The target is a bacterial RidA family protein.

Its sequence is: MLEHRNPRTLRQPTGTYSQVVTARGGTTVYVAGQVATDPSGAIVGEGDLGAQAGRVFANLRAALEAAGAAPSHVAKLTIYVVGLRAESRDLVNAELREMFGDRPPANTLLGVESLARPEYLLEIDAVAVLD

The starting binder, a nanobody numbered sequentially like the target, is: QVQLVESGGGLVQPGGSLRLSCAASGFTESLGLMNWYRQVPGQGLEWVTSITRGGYAVYADSVKGRFTVSRDNPKSTVSLQMNSLKPEDTGVYYCMARERTAPPPQHWGQGTQVTVSS

Backbone model:
């Protein structure tokens, strides 16, 4: 069971995240960093952060599903964006809002110089907790 | 089968306006994030704007303040109002949507041409 909190002692979220998520219970699911590849390993949306973000969030959903988890079980995300800008932050927030709605996980969004391969523009890992 | 059909493209002078429309059909559940992309000559596919089911809209820096995206969920349409058009906005504009199934497939339209030329 997840509980989402935005304490008044902290700034209220300015994006799609919760300040604190507490989890109580059962199975912890660790999801490896997801990148914008199809099952054969081919890049989807080369050179295009928006297209890659769409695929990365789809791959995240698929990984959660394989473990019997839904977006509502995700406690924490870390999102890595090559060359993070206001535009890319806005795009990631739209994807987060679409996937998680009003109860987003705790999240760290950061810019990086590069990911494991130069064509990857976005990567997401996650921790979920099943009841 | 999900189909997306774009319309509203055309030839317009710099400073002019166009309104693009994308109609979706054939889906079994509501569509999630709806998007506009463009293929500009000599460049790759470029993200333009996205809008969530709840109406939260985000824009590429190159179009912010000039373009407005909206969606009508009952009619399964997304529209793009393009004002103050510039020659660099010339390209083929594509609508893209994802289903909310698992896995959530992406669907693309065939595109509509926008040409901004004096």
């Amino acid at each position: 069971m997840l509980e989402h909190r935005n304490p008044r002692t902290l700034r209220q979220p300015t994006g799609t995240y919760s300040q604190v998520v507490t989890a109580r219970g059962g199975t912890t699911v660790y999801v490896a960093g997801q990148v914008a590849t199809d099952p054969s390993g081919a890049i989807v949306g080369e050179g295009d952060l928006g297209a890659q973000a769409g695929r990365v969030f789809a791959n995240l959903r698929a990984a959660l599903e394989a473990a019997g988890a839904a977006p509502s079980h995700v406690a924490k995300l870390t999102i890595y964006v090559v060359g993070l800008r206001a535009e890319s932050r806005d795009l990631v927030n739209a994807e987060l809002r679409e996937m998680f709605g009003d109860r987003p996980p705790a999240n760290t969004l950061l810019g990086v110089e590069s990911l494991a391969r130069p064509e990857y523009l976005l990567e997401i890992d996650a921790v979920a907790v099943l009841d | 089968q999900v189909q997306l059909v774009e319309s509203g493209g055309g030839l317009v002078q710099p400073g002019g306006s166009l309104r693009l429309s994308c109609a979706a059909s054939g889906f079994t559940e509501s569509l999630g994030l709806m998007n506009w992309y463009r293929q500009v000559p000599g460049q790759g596919l470029e993200w333009v704007t996205s809008i969530t089911r709840g109406g939260y809209a985000v824009y590429a820096d190159s179009v912010k303040g000039r373009f407005t995206v909206s969606r009508d969920n009952p009619k399964s349409t997304v529209s793009l109002q393009m004002n103050s058009l510039k020659p660099e906005d010339t390209g083929v504009y594509y609508c893209m949507a994802r289903e909310r199934t698992a896995p959530p497939p992406q669907h693309w339209g065939q595109g509509t041409q926008v040409t901004v030329s004096s």

All structures and effects on binding described here are computed predictions, and none has been measured.

The first mutant, Leu33Thr with Pro104Leu, shows a large predicted loss in affinity. In the starting design, which serves as the reference, Leu33 of CDR1 lies against the target's helical residues Ala94, Glu95 and Glu98, while Pro104 of CDR3 rests on the target's Ala58 and Arg61. The mutant cannot be placed with confidence. Threonine offers less nonpolar surface and leucine lacks proline's rigidity, so either mutation could be responsible.

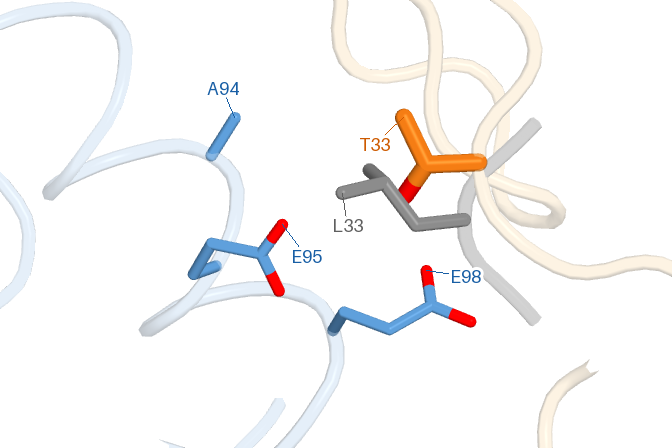
Leu33Thr beside the target's Ala94, Glu95 and Glu98, with the old side chain gray, the new one orange and the target's residues blue. Here and below, any dashes link polar atoms that lie close in one sampled model; the text follows the consensus of the predictions, so the two can differ.

For the binder carrying Tyr56Arg and Pro104Leu, computed association is strongly disfavored relative to the reference. Tyr56, in CDR2, lays its ring across the target's Asn93, Ala94 and Arg97. Arginine would remove that flat surface and bring a positive charge near Arg97. No reliable pose emerges, although the recurrence of Pro104Leu leaves the cause open.

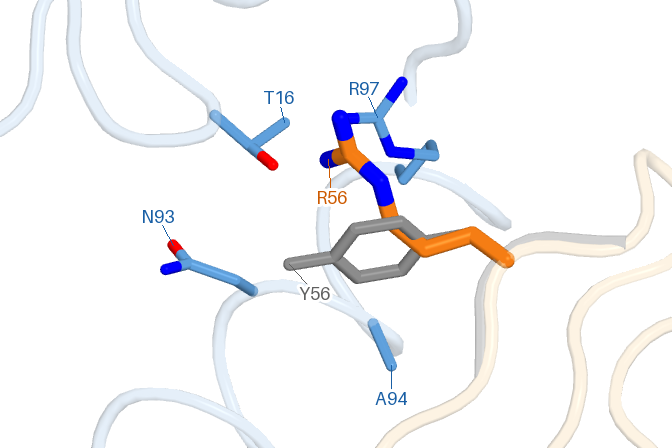
Tyr56Arg, laid onto the reference pose, with the target's Asn93, Ala94 and Arg97.

Introduced together, Gly32Lys and Tyr56Gln greatly loosen predicted binding. Gly32, in CDR1, only grazes the target's Glu98. Lysine might pair with that acid, but it restricts the backbone more than glycine, and glutamine gives up the ring at position 56. Either cost could explain why the complex becomes uncertain.

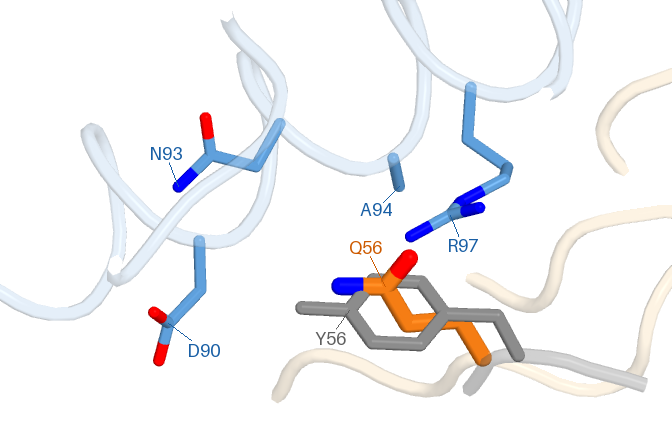
Tyr56Gln with the target's Asp90, Asn93, Ala94 and Arg97.

The mutant combining Gly32Glu and Tyr59Asn shows essentially no change in computed affinity. Glu32 forms a salt bridge with the target's Arg61 and packs against Glu98, as the binder's Arg53 now does too. In CDR2, Asn59 loses the tyrosine's faint contact with the target's Glu87. The binder's Arg100 also comes close to the like-charged Arg61, which may offset the new bridge. Position 32 can evidently accept a side chain, but the reference is unchanged.

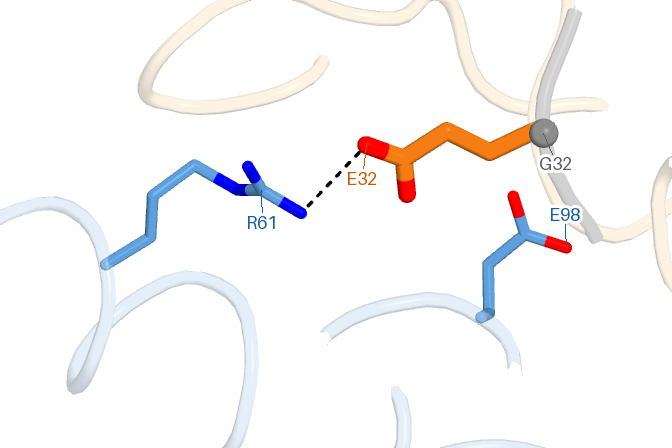
Gly32Glu with the target's Arg61 and Glu98.

With Leu33Asp, Thr52Lys and Arg53Tyr, association is predicted to be far less favorable, and no dependable pose remains. In the reference, Thr52 of CDR2 sits against the target's Ala94, and the backbone of Arg53 hydrogen-bonds to Glu98. Asp33 would put a negative charge beside the target's Glu95 and Glu98, while Lys52 would put a long, charged chain where a compact one fits. Both are plausible liabilities.

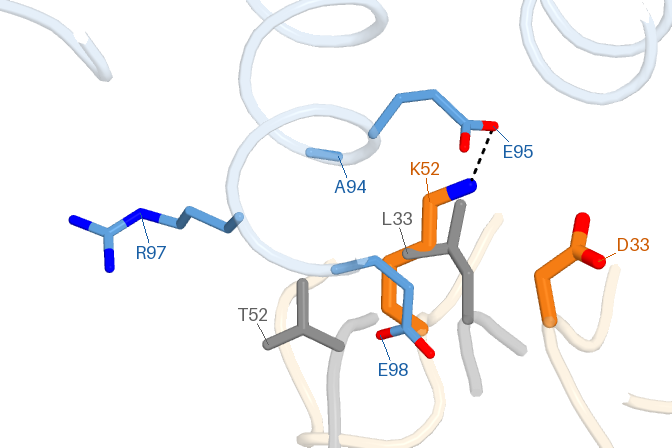
Thr52Lys and Leu33Asp with the target's Ala94, Glu95, Arg97 and Glu98.

Engineered into the reference, Arg53Lys and Gln106Arg preserve predicted binding. Lys53 keeps the backbone hydrogen bond to the target's Glu98. In CDR3, where Gln106 merely brushes the target, Arg106 forms a salt bridge with Asp48 and packs on Ala51. The binder's Ala102 gains contact with the target's Ala58, but Leu33 loses Glu95 and Glu98, and framework Tyr37 loses its hydrogen bond to the Ala51 backbone. Gains and losses appear to cancel, and neither mutation is kept.

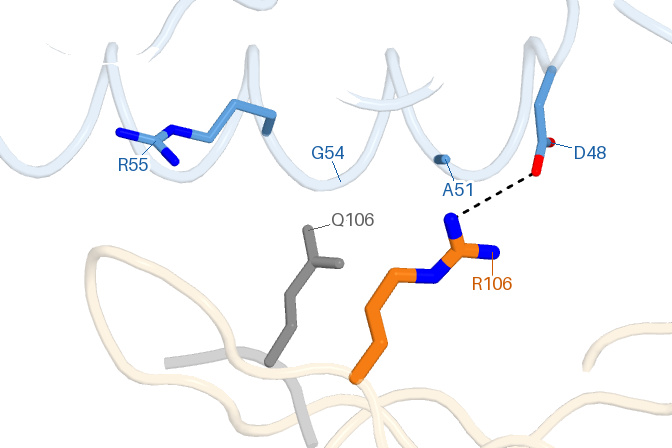
Gln106Arg with the target's Asp48, Ala51, Gly54 and Arg55.

The Arg98Tyr and Thr101Val mutant suffers a large loss in computed affinity and has no trustworthy pose. Arg98, in CDR3, links two helical stretches of the target, forming a hydrogen bond to the Gly54 backbone and a salt bridge with Glu95. Tyrosine cannot supply that charge. Since the binder's Thr101 has only marginal contact with the target's Arg61, the loss of the arginine is the likelier cause.

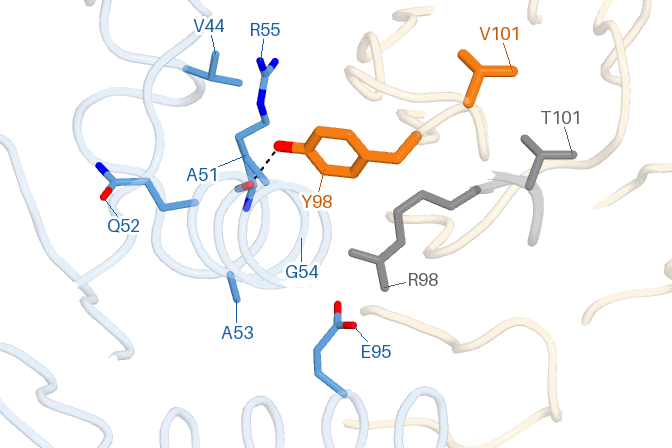
Arg98Tyr and Thr101Val with target residues including Ala51, Gly54, Arg55 and Glu95.

For the binder carrying Leu33Lys and Arg98Tyr, modelled association is again heavily disfavored. Lysine at position 33 could in principle take over the pairing with the target's Glu95, yet the mutant finds no convincing placement. A nearby positive charge seems unable to make up for removing both the leucine's packing and the arginine's bonds.

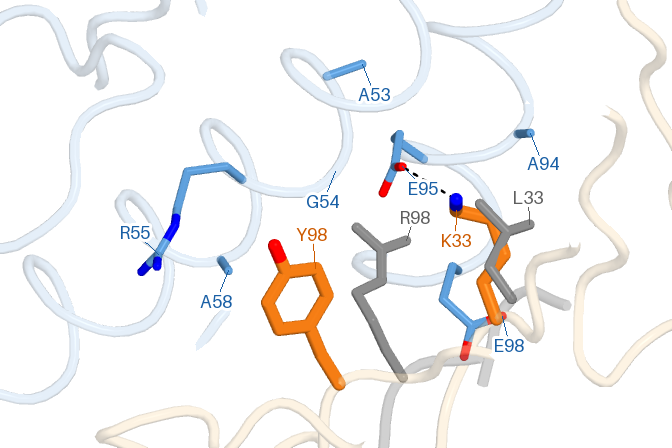
Leu33Lys and Arg98Tyr with target residues including Gly54, Ala94, Glu95 and Glu98.

Together, Arg53Leu and Tyr59Phe leave predicted binding about where it is. Leu53 retains the hydrogen bond to the target's Glu98, which is made by the backbone and needs no particular side chain. Phe59 skims the target's Glu87 just as tyrosine does. Neither the charge at position 53 nor the hydroxyl at 59 appears essential, and the reference stands.

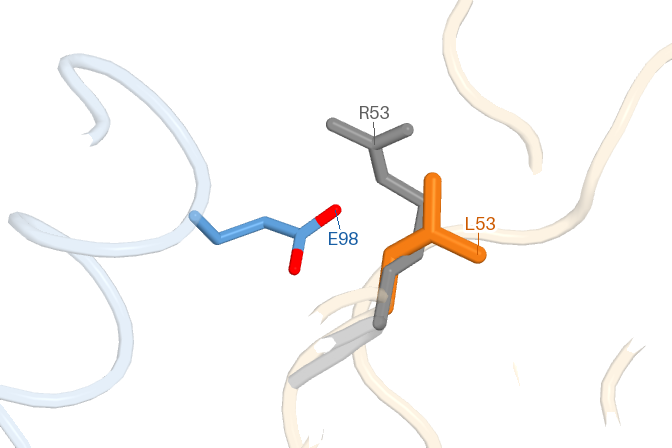
Arg53Leu with the target's Glu98.

Pairing Thr52Arg with Arg98Lys gives a large predicted drop in affinity, with no reliable pose. Arg52 may be too bulky for the space against the target's Ala94, and it would lie near Arg97. Lys98 keeps its charge but lacks the broad guanidinium group that reaches both the target's Gly54 and Glu95. The two effects cannot be separated.

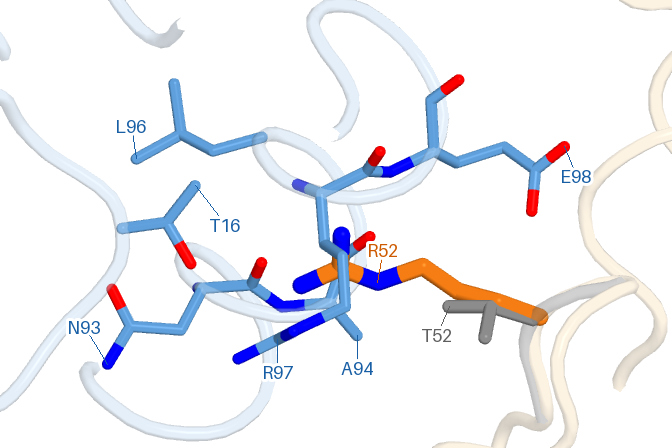
Thr52Arg, laid onto the reference pose, with target residues including Asn93, Ala94, Arg97 and Glu98.

When the binder carries Leu33Glu, Tyr56His and Ala102Ser, computed association falls far below that of the reference, and its placement is uncertain. Glu33 would face the target's acidic Glu95 and Glu98, and His56 offers a smaller, more polar ring. Ser102 adds a hydroxyl in CDR3, where alanine packs on the target's Arg61 and Glu65. Repulsion at position 33 is a reasonable suspect, though it is not isolated.

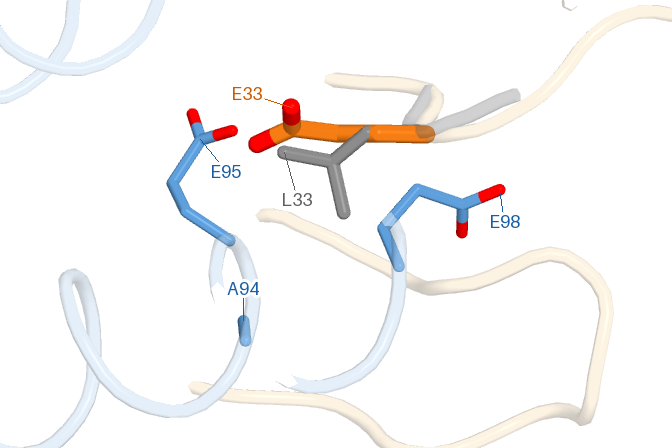
Leu33Glu, laid onto the reference pose, with the target's Ala94, Glu95 and Glu98.

The mutations Gly32Arg and Tyr56Phe sharply loosen modelled binding and leave no credible pose. Phenylalanine keeps the ring that covers the target's Asn93, Ala94 and Arg97, removing only the hydroxyl. That group may matter, or Arg32 may be repelled by the target's Arg61, which would fit the poor result with lysine and the tolerance of glutamate at that position.

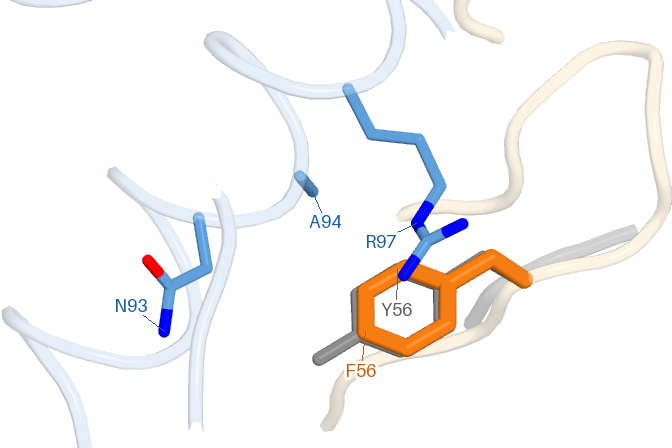
Tyr56Phe with the target's Asn93, Ala94 and Arg97.

The mutant with Gly54Asp and Arg100Gln shows a predicted gain in affinity. The binder's Gly54, in CDR2, makes no lasting contact, whereas Asp54 packs against the target's Arg97 and forms a salt bridge with it. In CDR3, Gln100 hydrogen-bonds to the target's Glu98, which the arginine scarcely reaches, and it removes a positive charge from the vicinity of Arg61. These changes appear to outweigh the loss of the hydrogen bond from the binder's Tyr37 to the target's Ala51. This mutant becomes the reference.

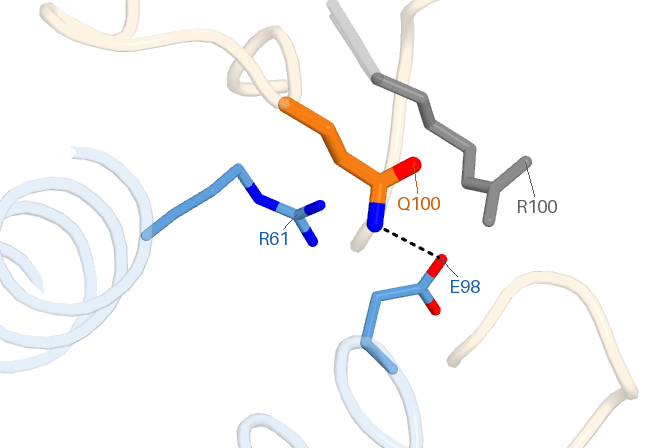
Arg100Gln with the target's Arg61 and Glu98.

For the binder carrying Leu33Arg and Gln106Trp, predicted association is disfavored relative to the new reference. Arg33 forms a salt bridge with the target's Glu95 and hydrogen bonds involving Gly50 and Glu98, while Trp106 packs on the target's Gly54. However, the leucine's packing on Ala94 and Glu95 disappears. The binder's Asp54 also stops packing on Arg97 and approaches the like-charged Glu98, Val58 leaves the target's Ala94, and framework Asp61 loses its backbone bond to Glu87. The new contacts seem to come at the expense of the wider fit.

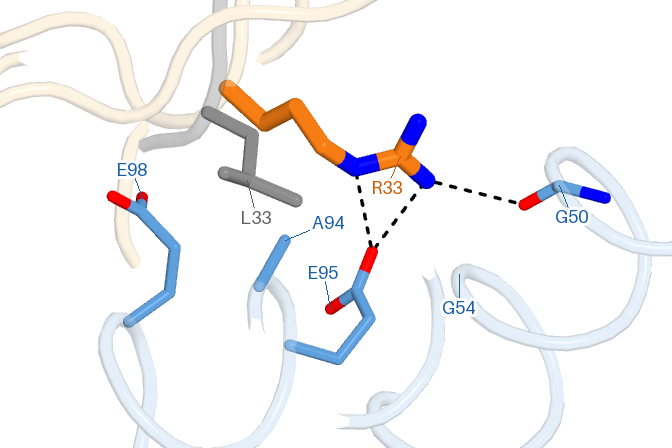
Leu33Arg with the target's Gly50, Gly54, Ala94, Glu95 and Glu98.

Engineered into the reference, Leu33Ile and Pro104Ala tighten predicted binding. Ile33 keeps the packing on the target's Ala94 and Glu95 and extends it to Glu98. Ala104 gives up the proline's packing on Arg55 and Ala58, retaining only a light touch on the latter. The binder's Asp61 now packs on the target's Glu87 in place of Trp47, and Tyr56 loses its packing on Asn93. These contacts do not clearly explain the gain, though a better fit at position 33 or a more flexible CDR3 could contribute. Both mutations are carried forward.

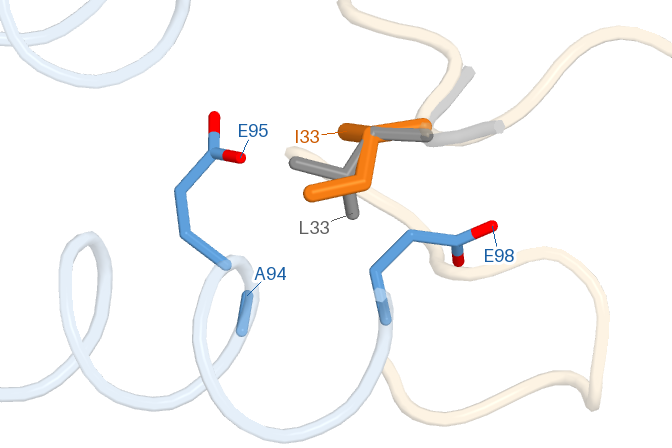
Leu33Ile with the target's Ala94, Glu95 and Glu98.

The triple mutant Tyr59Ile, Ala102Ser and Pro103Asp shows a further gain in computed affinity. Where Ala102 has only glancing contacts in the reference, Ser102 packs on the target's Ala62 and hydrogen-bonds to Glu65. Asp103 keeps the proline's backbone hydrogen bond to the target's Arg55, and its charge may suit that basic neighbor, although no salt bridge appears. Ile59 remains peripheral. The binder's Tyr56 packs on and hydrogen-bonds to the target's Asn93, and Trp47 regains Glu87. In exchange, the binder's Lys64 loses its salt bridge to Asp90, Gln100 its hydrogen bond to Glu98, and Val58 its contact with Ala94. The credit cannot be divided, and all three mutations enter the reference.

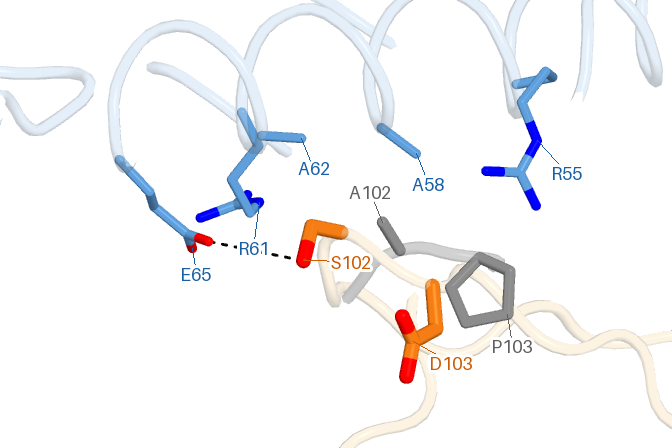
Ala102Ser and Pro103Asp with the target's Arg55, Ala58, Arg61, Ala62 and Glu65.

With Arg53Val, Asp54Pro and Asp103Arg, modelled association is strongly disfavored and the pose becomes unreliable. In the reference, the binder's Arg53 now forms a salt bridge with the target's Glu98, alongside that of Asp54 with Arg97. The mutations remove both charged side chains, and proline may also distort CDR2. Arg103 would, in addition, bring a like charge toward the target's Arg55.

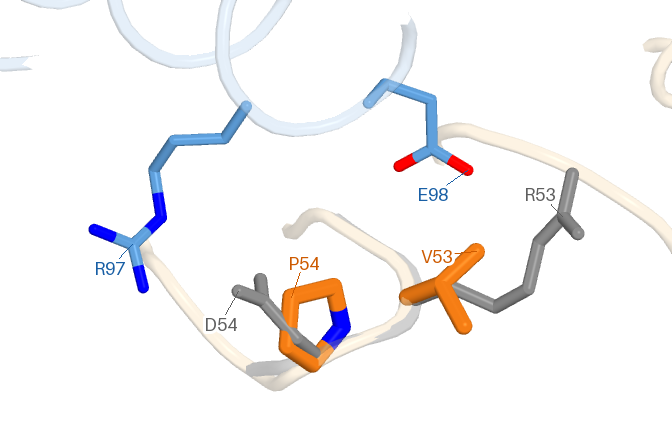
Asp54Pro and Arg53Val, laid onto the reference pose, with the target's Arg97 and Glu98.

The reversions Ile33Leu and Ala104Pro greatly loosen predicted binding. Leu33 packs on the target's Glu98 and makes a backbone hydrogen bond to it, but lacks the isoleucine's contacts with Ala94 and Glu95. Pro104 packs on the target's Ala58, yet the neighboring Asp103 loses its backbone bond to Arg55, perhaps because proline constrains the loop. The result supports Ile33 and Ala104 as a pair without distinguishing between them.

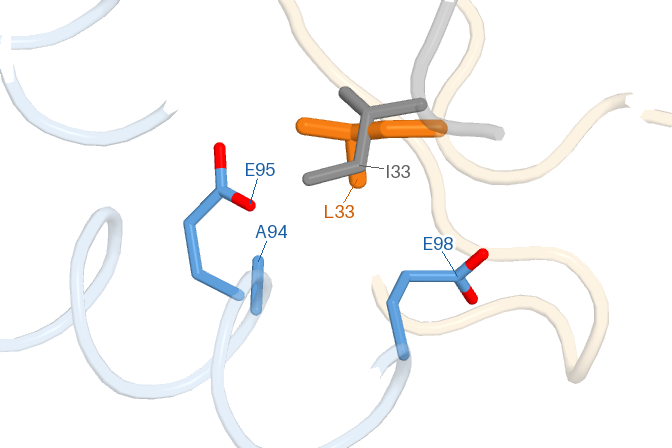
Ile33Leu with the target's Ala94, Glu95 and Glu98.

The best design overall carries Leu33Ile, Gly54Asp, Tyr59Ile, Arg100Gln, Ala102Ser, Pro103Asp and Pro104Ala. It is predicted to bind far better than the starting design, and its interface is modelled with confidence.

Its sequence is: QVQLVESGGGLVQPGGSLRLSCAASGFTESLGIMNWYRQVPGQGLEWVTSITRDGYAVIADSVKGRFTVSRDNPKSTVSLQMNSLKPEDTGVYYCMAREQTSDAPQHWGQGTQVTVSS

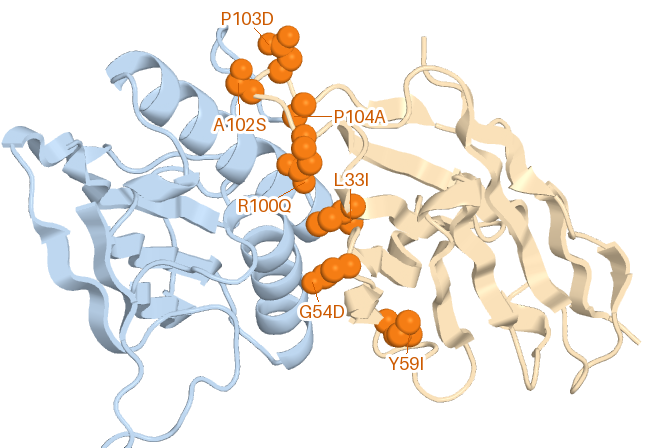
The whole final complex, with the target pale blue, the binder pale orange and the side chains that differ from the start as orange spheres.

The predictions favor a binder that covers the target's Ala94 with uncharged side chains and pairs with the charges around it. Ile33, Thr52 and Tyr56 provide the cover, while Asp54 meets the target's Arg97, Arg53 and neutral Gln100 meet Glu98, and Arg98 meets Glu95. Along the target's Arg55 to Glu65 stretch, they favor a small hydrogen-bonding residue at binder position 102, with aspartate and alanine replacing the prolines at 103 and 104. The binder's Tyr37, Trp47, Val58 and Asp61, never mutated here, extend the interface to the target's Asp48, Glu87, Asp90 and Leu91, whereas position 59 tolerates varied side chains.

The changes to avoid, inferred from mutants that always carry several mutations, are charged or polar residues at binder position 33, long basic residues at 32 or 52, and replacement of Tyr56 or Arg98. An added salt bridge does not by itself ensure a predicted gain, and it seems to help most when the packing around the target's Ala94 is preserved.